# Designing a nanobody against a HicB family antitoxin

A lone tryptophan sits on a helix of the target, a HicB family antitoxin from Salinicoccus. Around it lie hydrophobic and charged side chains, with acidic residues on nearby strands and loops.

Target sequence: MKTIDEYMKFNYRMTVVPKKDFDASEYFVAYFEELEGLEGVGDTFLDAIEDLNVAKEIWFEKMIDNGFEISLPRNYEEQKPVKITYRIPVSLNREIEDYMKREGVSKNQAINLLVSQSLQKQKH

Starting nanobody: QVQLVESGGGLVQVGGSLRLSCVVSGSLRKLHLLGWYRQAPGKRREMVADIFDDGIPFYAGSVKGRFTISRDNAKKTSYLQMNNVKPEDTGVYYCRLLNARDYWGQGTQVTVSS

A model of the two together, with the target as the first chain:
């Protein structure tokens, strides 16, 4: 079961567009395509985004409290960690375990750190 | 600057109907959550109904099926249609607006007589 805190952390795609009021003044509307009916408004982009986040929190609380389902982001499955099976040479595994002990990290953390560092060196 | 003004309260017989209105004045462009709360003598203020900007309503269990909340965004107005009223519906009814801040009206008395 997902909580309001979990929903608030999801990466929904936000759209912000300029609008004209009936008095010709300009304002901005922000919304999420996956969350129909939610809008934020403001005189600036930032104001509209902040208003949308207030509205989203109110809306999530009411939907959850009343047992309504909330749409997940379109790319939700792409945000999950990927599980892989890897056959590692014994000598390399020993080096990773030595790294784990030195840095005080888990094997997953050690592998992620070492791979990230190696990839960063290739980017320059 | 933001004011909420309730109207439509009064005396109503058991089983009767009453319609409350709340007009929101001021410079807000968008009204997110509009609601009605009530307080009976000696009791805490309790939620009666809420309605979000998209028209999705929420009701307390004690009024579900008898009361209907609605809103007119162009007029910045919320309505509470109270049908088949009961003695326990007696109390002061307050309009609420929840945006970034919480706004309340002064309240309107509803008295259900037998």
């Amino acid at each position: 079961m997902k909580t309001i805190d979990e929903y608030m952390k999801f990466n929904y795609r936000m759209t912000v567009v300029p609008k004209k009021d009936f008095d010709a003044s300009e304002y901005f509307v922000a919304y999420f395509e996956e969350l129909e009916g939610l809008e934020g408004v403001g005189d600036t982009f930032l104001d509209a985004i902040e208003d949308l986040n207030v509205a989203k929190e109110i809306w999530f609380e009411k939907m959850i409290d009343n047992g309504f389902e909330i749409s997940l982001p379109r790319n939700y499955e792409e945000q999950k960690p990927v599980k892989i099976t890897y056959r590692i040479p014994v000598s390399l595994n020993r080096e990773i375990e030595d790294y784990m002990k030195r840095e005080g990290v888990s094997k997953n953390q050690a592998i992620n750190l070492l791979v990230s560092q190696s990839l960063q060196k290739q980017k320059h | 600057q933001v004011q909420l003004v309730e109207s439509g309260g009064g005396l109503v017989q058991v089983g009767g109907s009453l319609r409350l209105s709340c007009v929101v004045s001021g410079s807000l462009r968008k009204l997110h959550l509009l609601g009605w709360y009530r307080q009976a003598p000696g009791k805490r203020r309790e939620m009666v109904a809420d309605i979000f900007d998209d028209g999705i309503p929420f009701y307390a269990g004690s009024v579900k099926g008898r009361f209907t909340i609605s809103r007119d965004n162009a007029k910045k107005t919320s309505y509470l249609q109270m049908n088949n009223v009961k003695p326990e519906d007696t109390g002061v009814y307050y309009c609420r607006l929840l945006n970034a801040r919480d706004y309340w009206g002064q309240g309107t008395q509803v008295t259900v007589s037998s």

Every structure and binding outcome here comes from computation, with nothing measured. Numbering runs sequentially along each chain and follows no antibody scheme. Each design makes one replacement in the parent, the best nanobody so far, and is compared with it. The CDRs are the nanobody's binding loops.

## Design 1: K30I

K30, in CDR1, forms a salt bridge with target E39 and packs against target V41. Does K30I strengthen, weaken or preserve binding?

Prediction: Weakens it greatly, by this estimate. No reliable pose emerges, and the parent stays. Isoleucine cannot pair with an acid, a loss this particular parent may be unable to absorb.

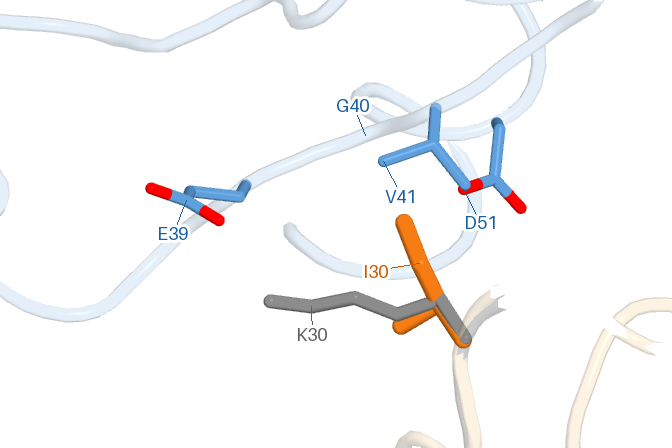
K30I overlaid on the parent's pose near target E39 and V41, with the old side chain gray, the new one orange and target residues blue. Dashes in these pictures mark polar contacts in a single prediction; some don't hold up in repeat predictions, and the text doesn't count them.

## Design 2: L98P

L98, in CDR3, rests against I58 on the target helix. Would L98P be expected to raise or lower binding?

Prediction: Lower it, most likely. The complex cannot be modelled with confidence. Proline has less reach and restricts the backbone, which may distort the base of CDR3.

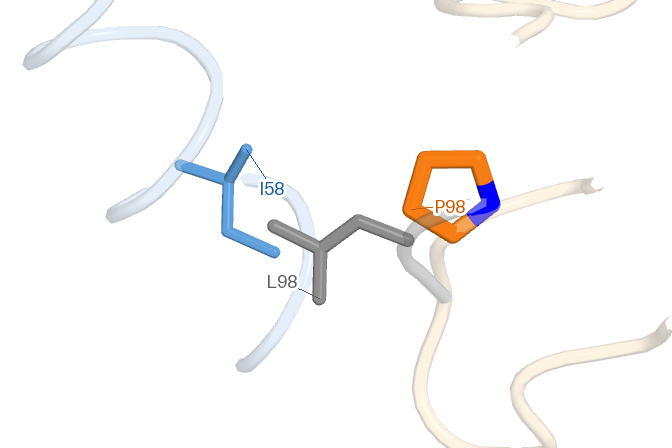
L98P beside target I58.

## Design 3: R29T

R29, in CDR1, forms salt bridges with target D21 and D43 and lies against target Y27 and V41. Is R29T enhancing, neutral or detrimental for affinity?

Prediction: Strongly detrimental. The nanobody's placement becomes uncertain. Short, uncharged threonine probably cannot reach the aspartates or cover the surface beside them.

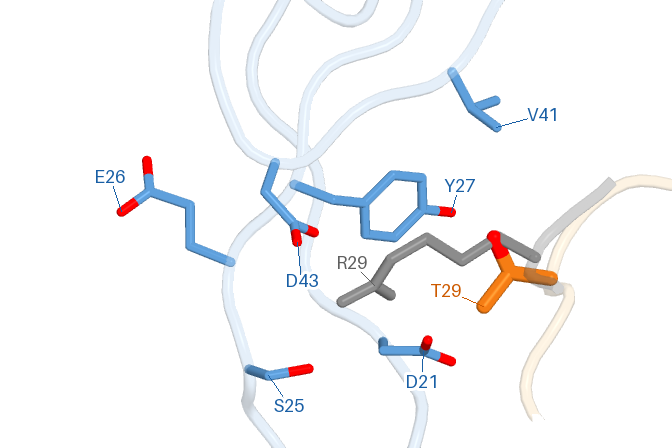
R29T overlaid on the parent's pose near target D21, Y27, V41 and D43.

## Design 4: F52Y

F52, in CDR2, nestles among target L38, A55, I58 and W59. What's the verdict on F52Y?

Prediction: Unfavourable, with weaker binding. The model offers no dependable arrangement. Tyrosine's added hydroxyl may lack room or a hydrogen-bond partner in this nonpolar patch.

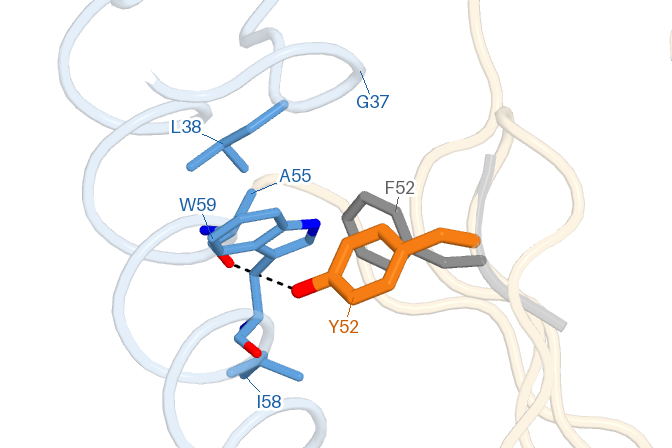
F52Y among target L38, A55, I58 and W59.

## Design 5: H32G

H32, in CDR1, hydrogen-bonds to target D51 and packs against both it and target A55. Would H32G help or hurt the interaction?

Prediction: Hurt. The binding geometry is left in doubt. Glycine removes the ring that makes these contacts and may also loosen the loop.

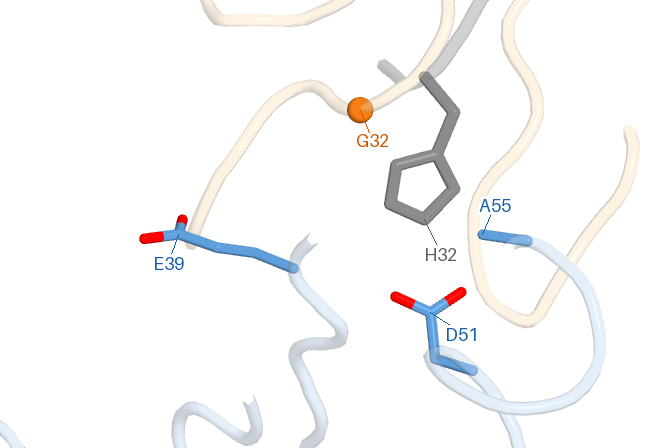
H32G near target D51 and A55.

## Design 6: D50S

D50, in CDR2, pairs with target K62 in a salt bridge. Does D50S strengthen, weaken or preserve binding?

Prediction: Weakens it sharply, by this estimate. No trustworthy complex results. Serine is polar but neutral, so the target lysine presumably loses its countercharge.

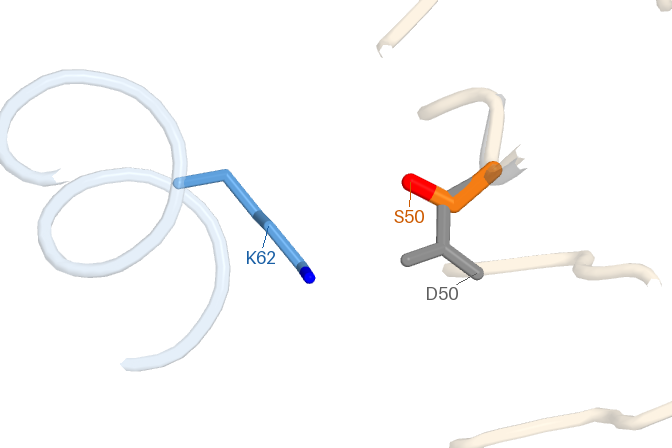
D50S overlaid on the parent's pose beside target K62.

## Design 7: L33E

L33, in CDR1, leans on target I58. Would L33E be expected to raise or lower binding?

Prediction: Lower it considerably, most likely. The docking is unreliable. Pressing a carboxylate against isoleucine would strip away its water for little return, and nearby target K62 apparently does not compensate.

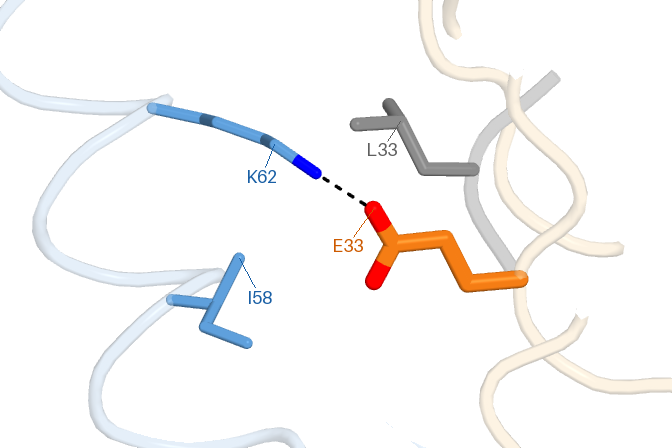
L33E near target I58 and K62.

## Design 8: R29M

R29 still links target D21 and D43 while touching target Y27 and V41. Is R29M enhancing, neutral or detrimental for affinity?

Prediction: Detrimental. The pose is uncertain, though the setback is smaller than with threonine. Methionine's long chain may retain some packing, but it cannot form salt bridges.

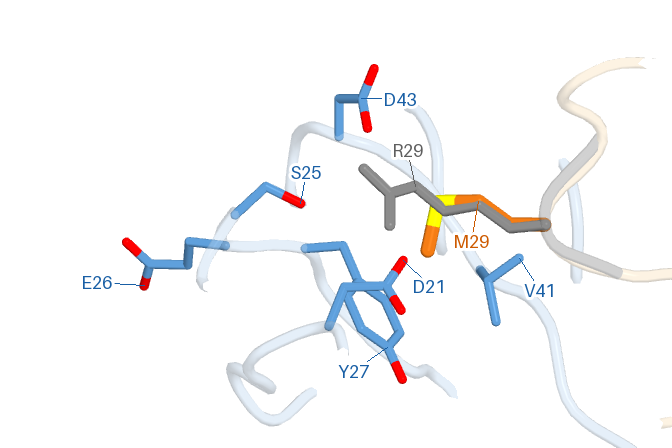
R29M overlaid on the parent's pose near target D21, Y27, V41 and D43.

## Design 9: A100G

A100, in CDR3, only grazes target V54. What's the verdict on A100G?

Prediction: Very unfavourable, with much weaker binding. The model cannot place the nanobody securely. So faint a contact does not explain the drop; glycine may make CDR3 too flexible.

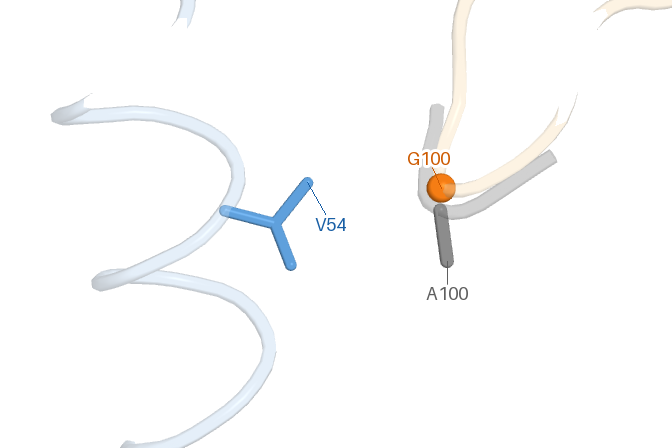
A100G overlaid on the parent's pose beside target V54.

## Design 10: F52W

The ring of F52 meets target L38, A55, I58 and W59. Would F52W help or hurt the interaction?

Prediction: Hurt. No convincing pose appears. Tryptophan is aromatic too, but its larger ring system may not fit the space.

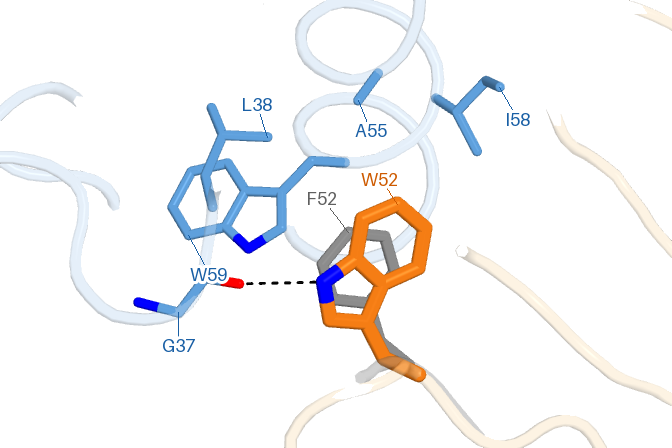
F52W among target L38, A55, I58 and W59.

## Design 11: F52N

F52 remains in the hydrophobic patch of target L38, A55, I58 and W59. Does F52N strengthen, weaken or preserve binding?

Prediction: Weakens it, by this estimate. The arrangement is again doubtful. Small, polar asparagine probably underfills the patch. Together with tyrosine and tryptophan, it suggests that both size and nonpolar character matter here.

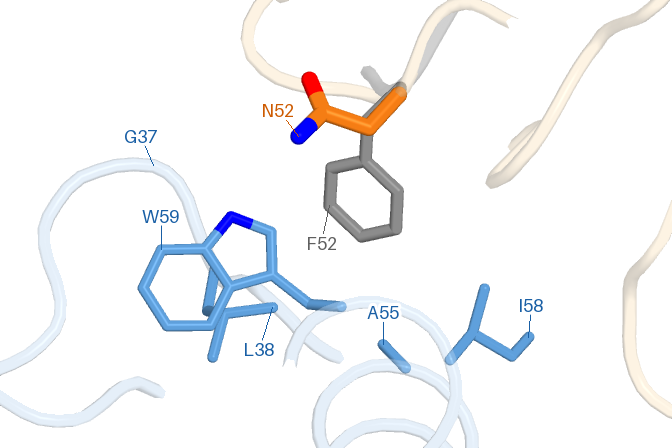
F52N overlaid on the parent's pose among target L38, A55, I58 and W59.

## Design 12: L98K

L98 contacts target I58 from CDR3. Would L98K be expected to raise or lower binding?

Prediction: Raise it substantially, most likely. This design becomes the parent. K98 still packs against target I58 and shows no salt bridge, so its contacts do not explain the gain. Unlike proline, lysine offers a long, flexible hydrocarbon stem, and its charge may suit the acidic target overall.

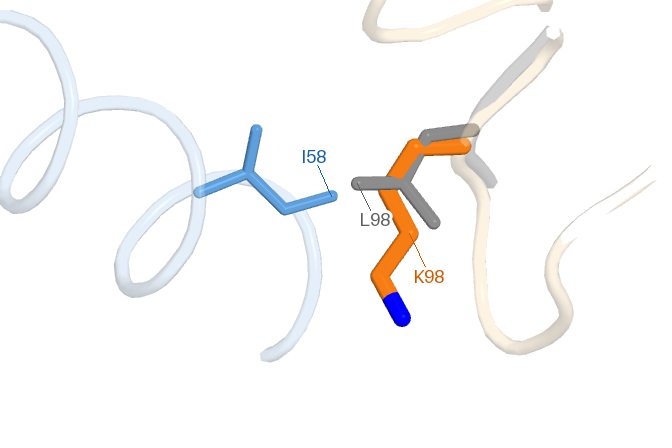
L98K beside target I58.

## Design 13: H32K

In the parent, now carrying K98, H32 hydrogen-bonds to target D51 and sits against target A55. Is H32K enhancing, neutral or detrimental for affinity?

Prediction: Strongly detrimental. Confidence in the pose is lost. Lysine could in principle pair with aspartate, but this result and glycine's suggest that histidine's compact ring and hydrogen-bond geometry are what fit.

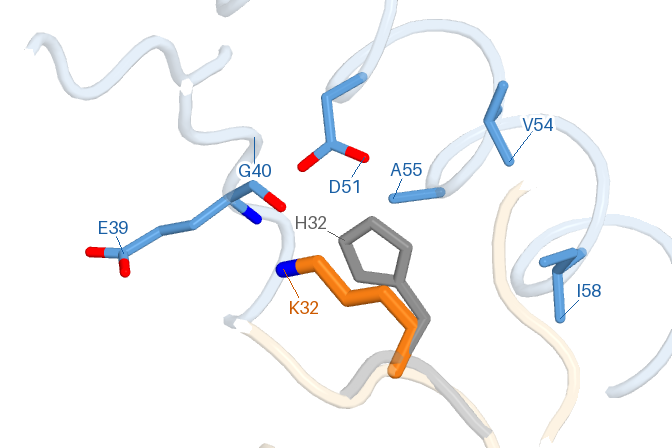
H32K overlaid on the parent's pose near target D51 and A55.

## Design 14: R29N

R29 reaches target D21 and D43 across target Y27 and V41. What's the verdict on R29N?

Prediction: Very unfavourable, with far weaker binding. The complex is too uncertain to interpret. Asparagine can donate hydrogen bonds, but probably lacks the reach and charge needed.

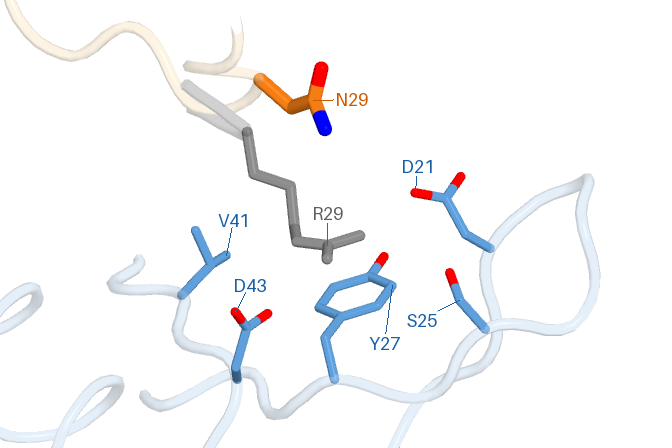
R29N overlaid on the parent's pose near target D21, Y27, V41 and D43.

## Design 15: D54S

D54, in CDR2, lies against G37 in a target loop. Would D54S help or hurt the interaction?

Prediction: Help. The new parent carries both K98 and S54. Serine keeps the contact with target G37, and the nanobody's F52 regains packing against target A55, which the previous parent lacked. Removing a negative charge near target E36 may ease repulsion and let CDR2 settle.

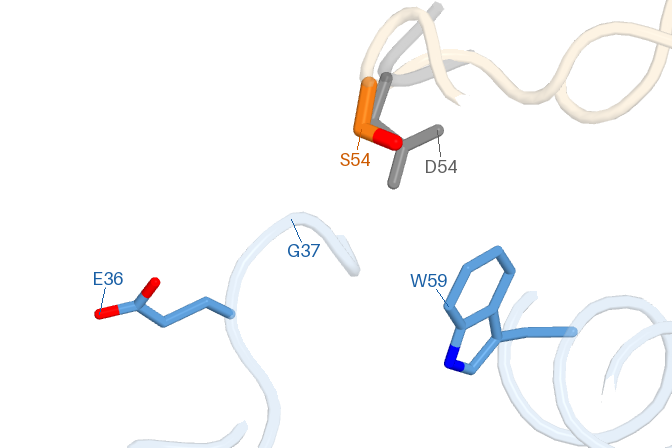
D54S near target E36, G37 and W59.

## Design 16: N99R

N99, in CDR3, lightly brushes target V54 and I58. Does N99R strengthen, weaken or preserve binding?

Prediction: Weakens it, by this estimate, so the parent stays. R99 gains a salt bridge with target D51, and nanobody A100 packs against target V54. A like-charge approach between nanobody D53 and target E39 also disappears, but so does the contact of S54 with target G37. Arginine may shift the nanobody at a cost that outweighs these apparent gains.

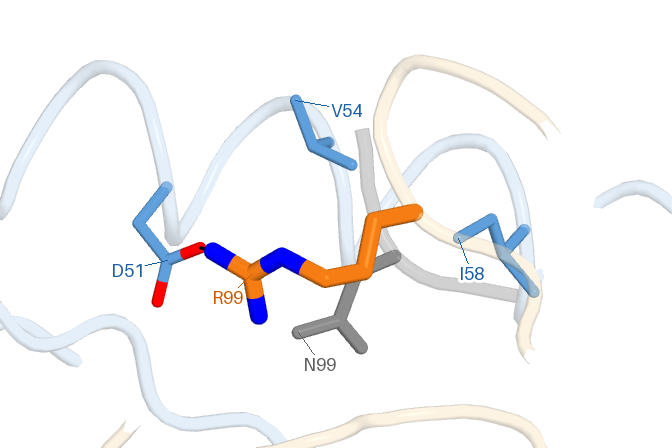
N99R near target D51, V54 and I58.

## Design 17: R29G

In this parent, R29 pairs with target D21 and D43 and packs against target Y27. Would R29G be expected to raise or lower binding?

Prediction: Lower it greatly, most likely. The model finds no credible placement. Glycine gives up both charge and packing, consistent with a need for arginine's length and positive tip.

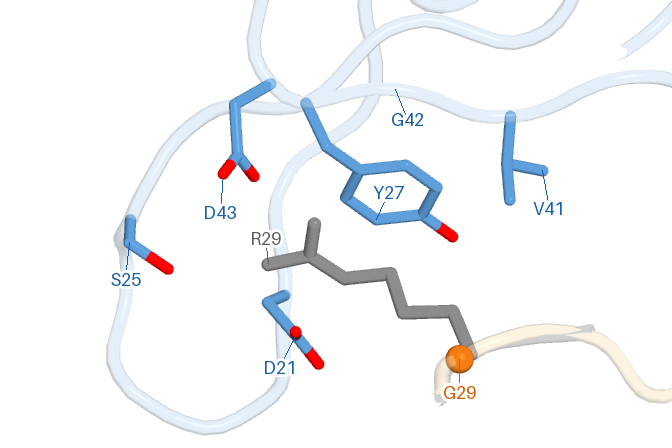
R29G overlaid on the parent's pose near target D21, Y27 and D43.

## Design 18: K30I

K30 still pairs with target E39 and touches target V41, now in a parent with K98 and S54. Is K30I enhancing, neutral or detrimental for affinity here?

Prediction: Roughly neutral, and the parent is retained. I30 packs against target E39 and V41 without a salt bridge. The same replacement was predicted to be very costly in the starting nanobody, so the improved parent may simply depend less on this charge pair.

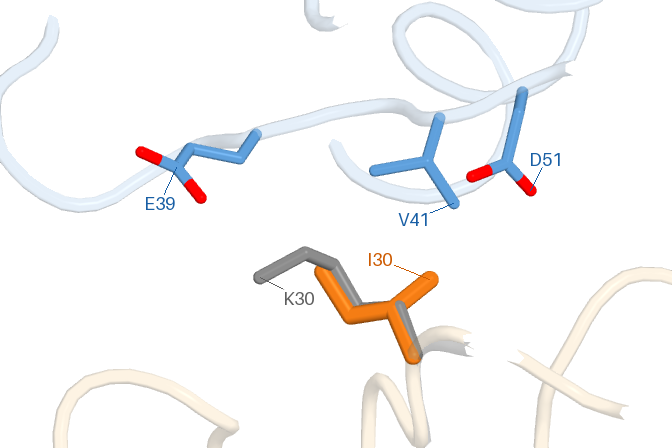
K30I near target E39, V41 and D51.

## The best design

The best overall is design 15, carrying L98K and D54S. It is predicted to bind far better than the starting nanobody, though its modelled interface is only moderately confident.

Final nanobody: QVQLVESGGGLVQVGGSLRLSCVVSGSLRKLHLLGWYRQAPGKRREMVADIFDSGIPFYAGSVKGRFTISRDNAKKTSYLQMNNVKPEDTGVYYCRLKNARDYWGQGTQVTVSS

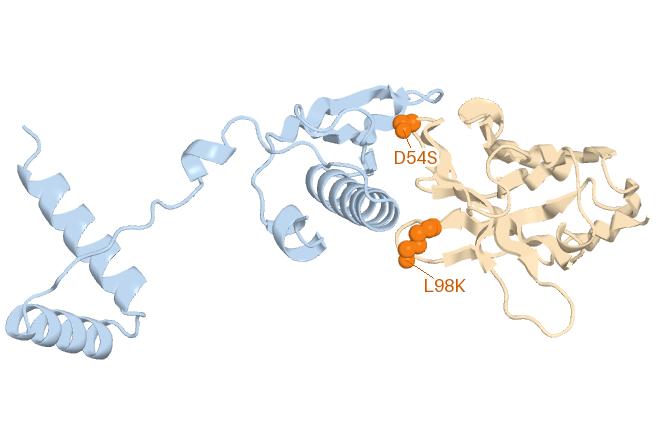
The whole final complex, with the target pale blue, the nanobody pale orange and the side chains that differ from the start as orange spheres.

## What this target wants

The predictions favor a hydrophobic centre flanked by matched charges. Nanobody F52 fits among target L38, A55, I58 and W59, while L33 covers target I58. Nanobody I56 and F58 extend the packing over target W59, with F58 reaching target F68, though neither position was varied.

Around that centre, they favor arginine at nanobody position 29 for target D21 and D43, histidine at 32 for target D51, and aspartate at 50 for target K62. Lysine at 98 and small, neutral serine at 54 give the predicted gains. Lysine at 30 pairs with target E39, but isoleucine does about as well once both gains are present.

The predictions argue against larger or more polar side chains at nanobody position 52, an acid at 33, proline at 98, and glycine at 29, 32 or 100. They also disfavor arginine at 99, where a new salt bridge accompanies weaker predicted binding.